Student: A tyrosine stands out in this site, on a strand at the very start of the target, bacterial large ribosomal subunit protein bL21.

The target sequence is: MYAIIKTGGKQYRVEENAIIEIEQLSAGKGDEVRLDVMLLGTDEGVKIGTPLVQGAQVIGKVLDHFRGEKINGFTYKSKKNIQRHFGHRQSLSRVKIEKIEVGK

The starting minibinder, 83 residues long, is: GLSLAEAIRRAREENNPPELFREIKRRGEAILGDSPESVRAIHEVIHAMADLFVRGEPSPEAYAAVLRARGLDPDAFFADEDQ

Here is the predicted structure of the unmutated complex.
Amino acid sequence: MYAIIKTGGKQYRVEENAIIEIEQLSAGKGDEVRLDVMLLGTDEGVKIGTPLVQGAQVIGKVLDHFRGEKINGFTYKSKKNIQRHFGHRQSLSRVKIEKIEVGK
Amino acid sequence: GLSLAEAIRRAREENNPPELFREIKRRGEAILGDSPESVRAIHEVIHAMADLFVRGEPSPEAYAAVLRARGLDPDAFFADEDQ
Repeated sequence: MYAIIKTGGKQYRVEENAIIEIEQLSAGKGDEVRLDVMLLGTDEGVKIGTPLVQGAQVIGKVLDHFRGEKINGFTYKSKKNIQRHFGHRQSLSRVKIEKIEVGK
Repeated sequence: GLSLAEAIRRAREENNPPELFREIKRRGEAILGDSPESVRAIHEVIHAMADLFVRGEPSPEAYAAVLRARGLDPDAFFADEDQ
């Protein structure tokens, strides 16, 4: 069973017990988060949201926040080669998917 | 109705993948029917296409490749229904 969730303007395919790296959440380390489900895939079929799947949620636990790898956007001459380019790393949250709730 | 290529473009621009996948499901049922085998085949297509959408690579070409890989005819899925 998997879900497609939408958070931070992006979509992610998730399964229970997976660890995903997503756009940084406002919740802190150790916090539980509930994420909206756009599509739910099961062995019995697929549920497609209108736009969200009613009664479905993904329950995750925030493990930490971190900065992602720098995107290769420097020219080889680099504009000044300054800290501003180092600051363009994405702010991310690492989240463990604890449960995909299908609702009733 | 709306062509599948246009539905893919609109889903990307409007960030609305459920509408696209409802259209894919509808077309699959029209082409293959709604037998248990056909429904399973349609669901497998949707699983693959949803994965492509998440990776940021939804395009008519990529979706046609998904269909071919599953033994399905992309021309049937991309055909204009307005005739």

How do they meet?

Tutor: That tyrosine is target Y2. Binder helix 3 lies across it and the neighbouring strands, while helix 2 covers target M38, L39 and I48. All structures and outcomes here are computed, with no affinity measurement behind them. Each design makes replacements in the baseline, the best binder so far.

Student: What does H43T+H47G do?

Tutor: It is predicted to bind much more tightly, and becomes the baseline. In helix 3, H43 touches target G45 and V46, and H47 hydrogen-bonds to target Y2. Afterwards, T43 rests against target Y2 and G41, both new residues form backbone hydrogen bonds with Y2, and G47 adds one to target R13. Smaller side chains probably let the helix settle closer, though neither replacement is tested alone.

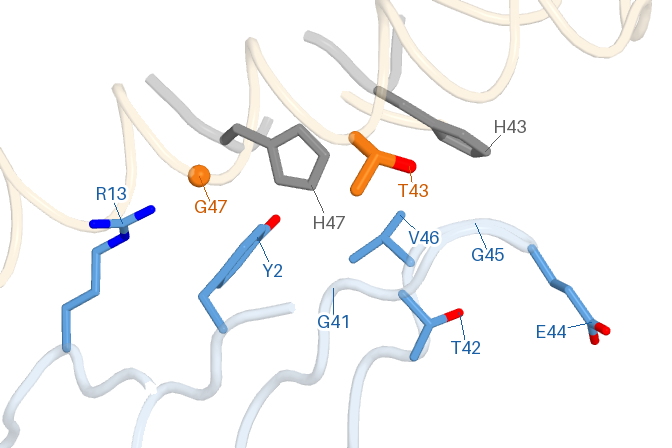
H43T+H47G near target Y2, R13 and G41, with old side chains gray, new ones orange and target residues blue. In every panel, a dashed line is a polar contact in that particular model; only those that persist from model to model count as bonds in the text.

Student: What about D51W+V54D?

Tutor: It ranks far worse. Baseline D51 touches target R13, and V54 nestles among target I4, Q11 and Y12. The variant has no reliable placement, so I can only suspect that charge suits the valine's niche poorly, or that tryptophan is too bulky.

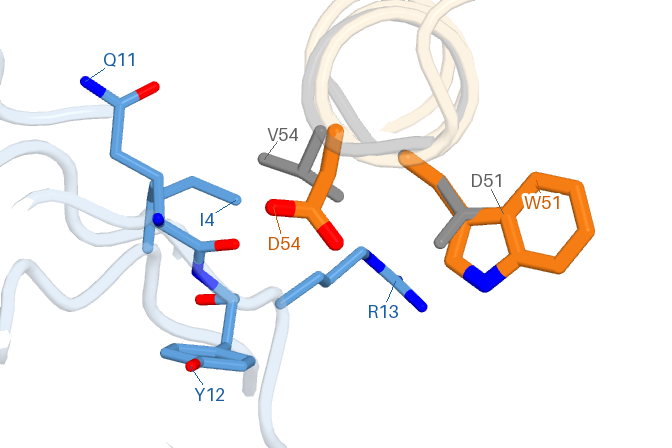
D51W+V54D laid onto the baseline pose, beside target I4, Q11, Y12 and R13.

Student: And R22Y+K25Q+G28A, in helix 2?

Tutor: Predicted binding is weaker. Y22 hydrogen-bonds to the target backbone at I48, where R22 uses G49. Q25 still touches target I48 but lacks lysine's bond to the V46 backbone, and position 28 makes no lasting contact. Binder N15 also loses its bond to target Q11, so the cause could lie in several places.

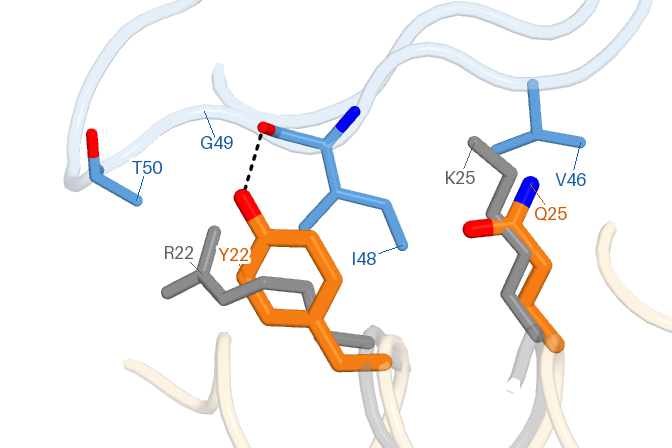
R22Y+K25Q beside target V46, I48, G49 and T50.

Student: How does V39W+V54Q fare?

Tutor: It is expected to hurt badly, and no trustworthy pose emerges. Baseline V39 only grazes target E44 and G45, whereas V54 is well seated. Losing that valine is a plausible cause, but the tryptophan may contribute.

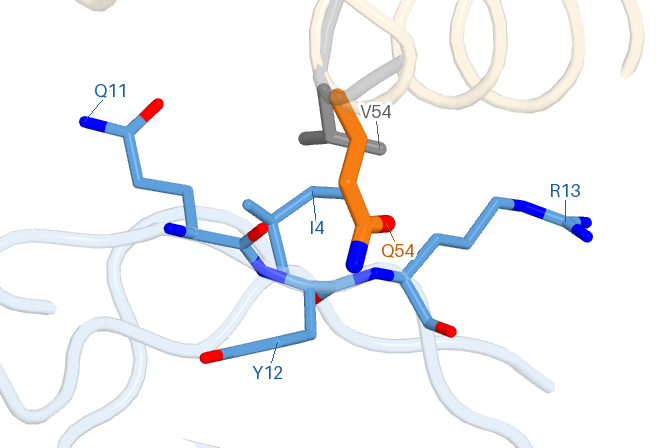
V54Q laid onto the baseline pose, near target I4, Q11 and Y12.

Student: What happens with N15A+R22E+K25R?

Tutor: It ranks worse. A15 bonds to target Q11 through its backbone, and R25 preserves the bond to target V46. However, E22 lacks arginine's bond to target G49, and binder P17 and P18 both leave target M38, suggesting a looser helix 2.

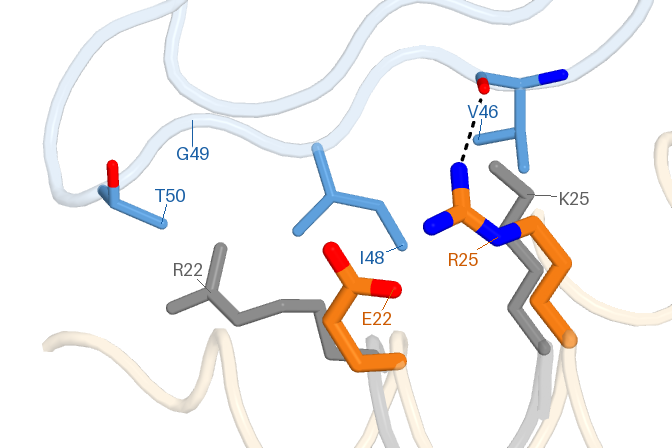
R22E+K25R beside target V46, I48 and G49.

Student: And T43I+G47L?

Tutor: Predicted binding is far weaker, with no dependable pose. Baseline T43 and G47 hold their backbones against target Y2, so I infer that there is little room for these larger side chains.

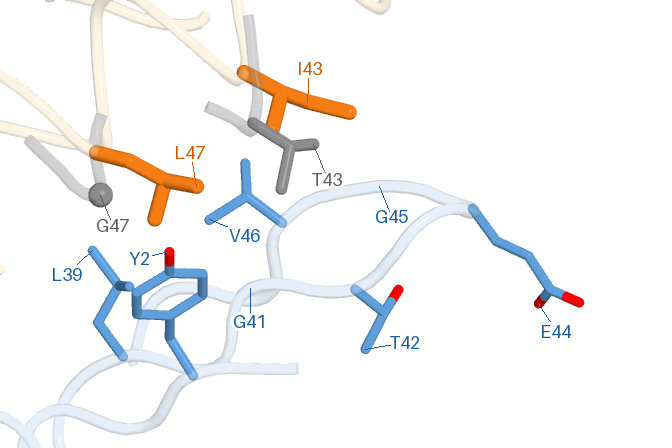
T43I+G47L near target Y2, L39 and G41.

Student: What does P18I+A50Y give?

Tutor: It is predicted to bind more weakly. I18 keeps target M38 and adds I48, while Y50 keeps target I4, reaches L39 and hydrogen-bonds to Q11. Meanwhile binder N15 and P17 lose their hold on Q11. New contacts may come at the expense of existing ones.

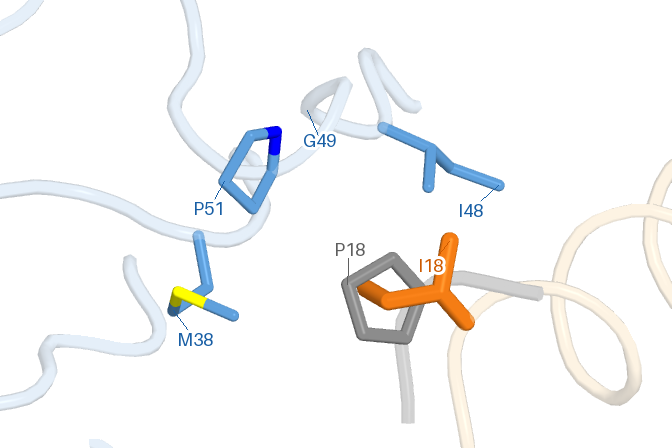
P18I beside target M38, I48, G49 and P51.

Student: How about P17V+V54K?

Tutor: That pair is predicted to be harmful. V17 retains proline's contacts with target Q11 and M38, but K54 gives up those with target I4, Q11 and Y12. This points toward position 54, where flexible, charged lysine seems a poor substitute for valine.

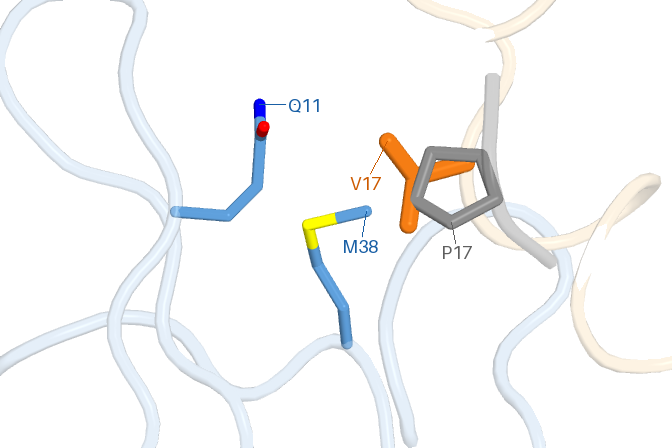
P17V beside target Q11 and M38.

Student: And P18H+D51F?

Tutor: It ranks worse. H18 trades target M38 for backbone hydrogen bonds at target G49 and P51, and F51 touches target R13 as aspartate does. Binder N15 and P17 lose contacts, which may outweigh the new bonds.

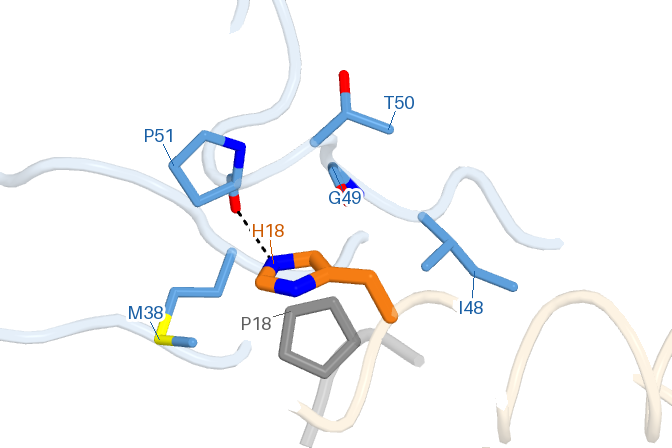
P18H near target M38, G49 and P51.

Student: What comes of F21I+D51Y?

Tutor: It is predicted to bind far more weakly. Baseline F21 leans against target L39, and D51 against target R13. Shortening the former or removing the latter's charge could matter, but without a credible pose the contacts cannot tell us.

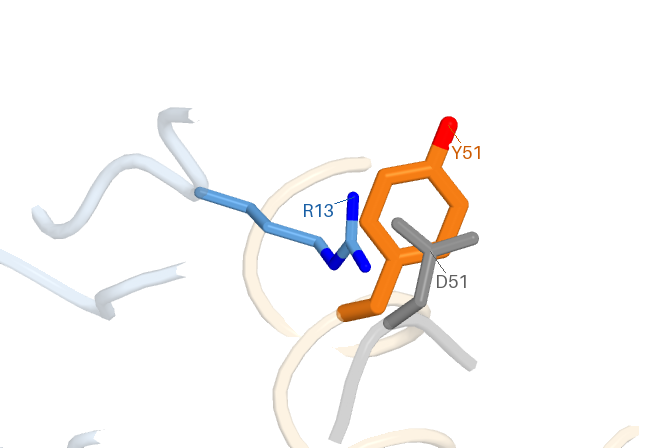
D51Y beside target R13.

Student: What about G47A+D51E?

Tutor: It ranks far worse. E51 gains a salt bridge to target R13, but A47 loses glycine's backbone bond to that arginine and now presses against target Y2, while still bonding to it. Even a methyl group may be too much here, although its effect is not isolated.

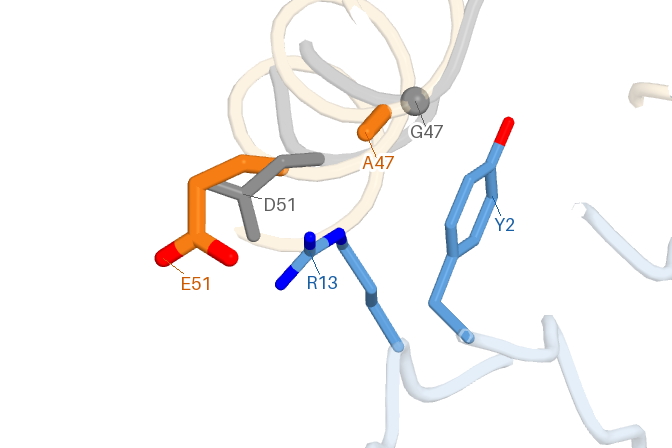
G47A+D51E beside target Y2 and R13.

Student: And I46L+F53Y?

Tutor: These are expected to hurt. L46 keeps target V46 but loses L39, while either ring at position 53 merely brushes target Q11. Hydrogen bonds from binder N15 and K25 also disappear. Isoleucine's branching may fit this hydrophobic patch better.

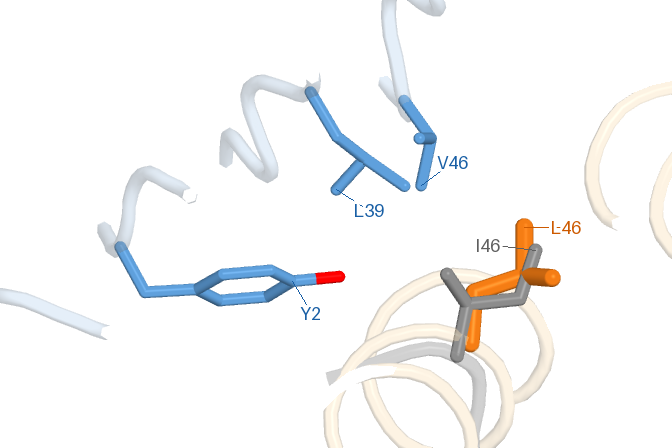
I46L near target Y2, L39 and V46.

Student: How does P17L+P18V+R22Y do?

Tutor: Predicted binding is stronger, and all three enter the baseline. Position 17 moves from target Q11 and M38 to hydrophobic I4 and L39, which suit leucine. Position 18 shifts from target M38 to P51. Y22 lies against target I48 and T50, bonding to the backbone of I48 instead of G49. Since R22Y also appears in a design that ranks worse, tyrosine cannot simply take the credit.

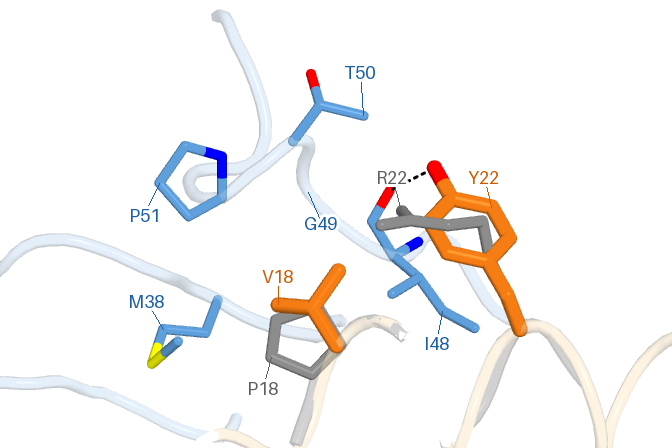
P18V+R22Y near target M38, I48, T50 and P51.

Student: What does Y22D+V54S do?

Tutor: It is predicted to be very harmful. D22 scarcely reaches target I48, losing tyrosine's packing and hydrogen bond. S54 bonds to the backbone of target Q11 but abandons I4. Small polar groups apparently cannot replace the lost nonpolar surface.

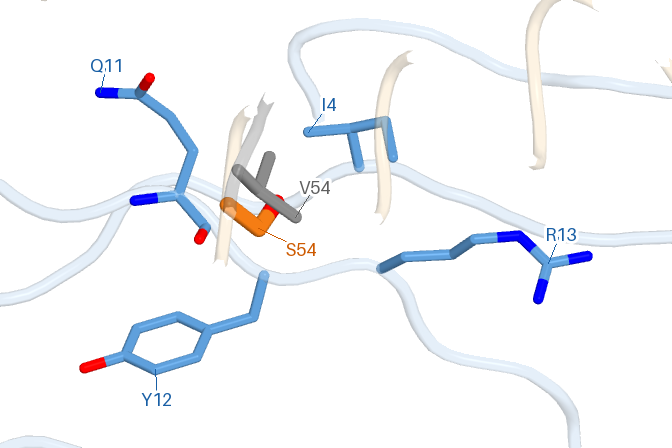
V54S beside target I4, Q11 and Y12.

Student: And V18M+K25D?

Tutor: It ranks far worse. M18 leaves target P51 for M38, L39 and I48, while binder Y22 loses its bond to I48. D25 has no stable contact, since aspartate is short and cannot donate lysine's hydrogen bond to the backbone of target V46.

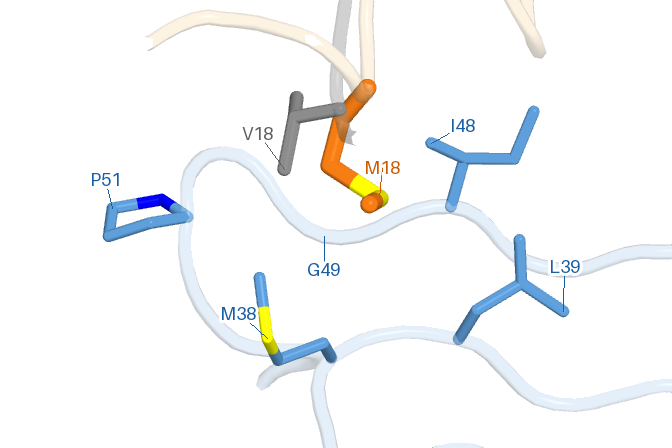
V18M near target M38, L39, I48 and P51.

Student: What about T43N+G47A?

Tutor: Predicted binding is much weaker. N43 bonds to the backbone of target T42 and A47 touches target Y2, but neither keeps its backbone bond to Y2. Binder I46 also loses target L39, consistent with a poorly seated helix 3.

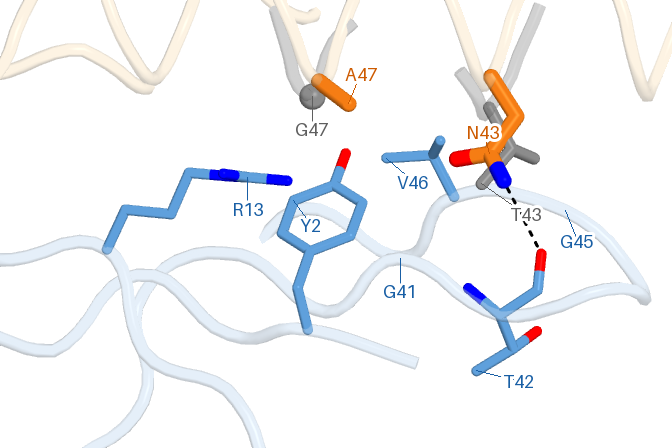
T43N+G47A beside target Y2, T42 and V46.

Student: How does G28A+D34S turn out?

Tutor: It ranks better and becomes the baseline. Neither position steadily touches the target, before or after. Elsewhere, binder Y22 and T43 gain bonds to the target backbone at G49 and T42, respectively, and binder G47 regains one to target R13. Alanine might stabilize helix 2, or serine might adjust the following loop, but direct contacts do not explain the gain.

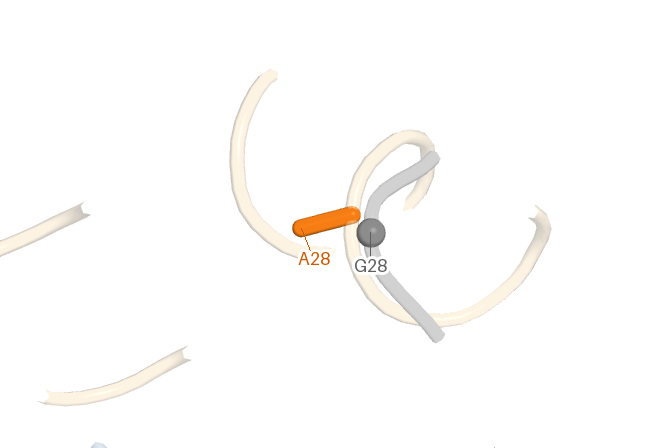
G28A, with no target residue close enough to be drawn.

Student: And V18A+R40Y+T43I?

Tutor: It is expected to hurt greatly. A18 loses target P51, and position 40 only skims target D43 either way. I43 keeps the backbone bond to target Y2 and spreads onto D43 and G45, but lacks threonine's bond to target T42. Binder Y22 loses its hydrogen bonds too, so either helix could be responsible.

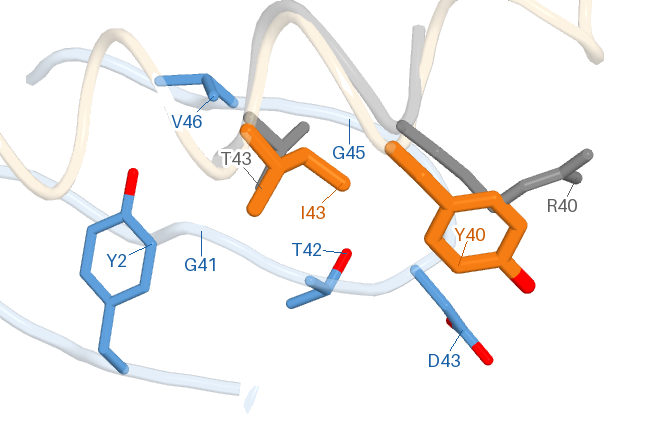
R40Y+T43I near target Y2, T42 and D43.

Student: What happens with Y22E+G47A?

Tutor: It is predicted to bind far more weakly. E22 still touches target I48 but loses T50 and the bonds to the target backbone. A47 contacts target Y2 and drops the bond to R13. A new salt bridge from binder D51 to R13 evidently does not compensate.

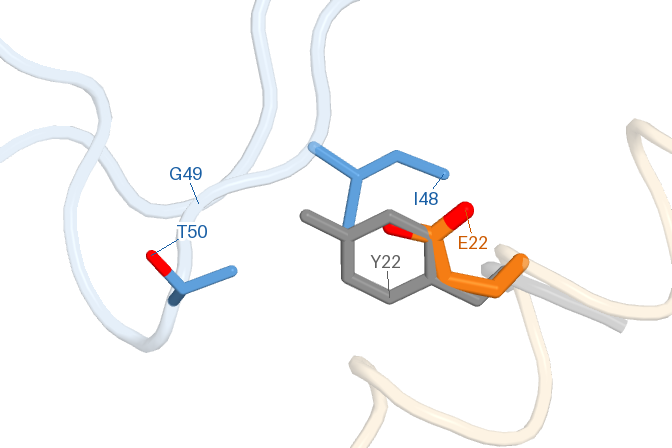
Y22E beside target I48, G49 and T50.

Student: Which design is best overall?

Tutor: The one carrying P17L+P18V+R22Y+G28A+D34S+H43T+H47G. It ranks far better than the start, and its interface is predicted with confidence.

Its sequence is: GLSLAEAIRRAREENNLVELFYEIKRRAEAILGSSPESVRAITEVIGAMADLFVRGEPSPEAYAAVLRARGLDPDAFFADEDQ

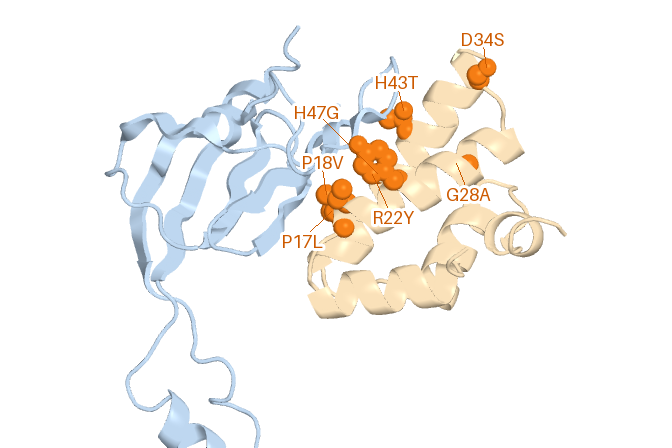
The final complex, with the target pale blue, the binder pale orange and side chains that differ from the start as orange spheres.

Student: So what does this target want from a binder?

Tutor: The replacements all come in groups, so preferences at single positions are inferences. In helix 3, the predictions favor a close approach to target Y2, with a small, hydrogen-bonding threonine at 43 and glycine at 47. They also favor branched hydrophobic residues nearby: I46 against target L39 and V46, and V54 against target I4, Q11 and Y12.

In helix 2, they favor nonpolar L17, V18 and F21 over target I4, L39 and P51, with Y22 and K25 reaching the target backbone at V46, I48 and G49. Binder N15 pairs with target Q11, and binder D51 stays beside target R13.

The designs that rank poorly suggest avoiding any enlargement of G47, polar or charged residues at 54, acids at 22 or 25, and aromatic rings at 51. An added contact or salt bridge is not enough to improve predicted binding when the close fit around it suffers.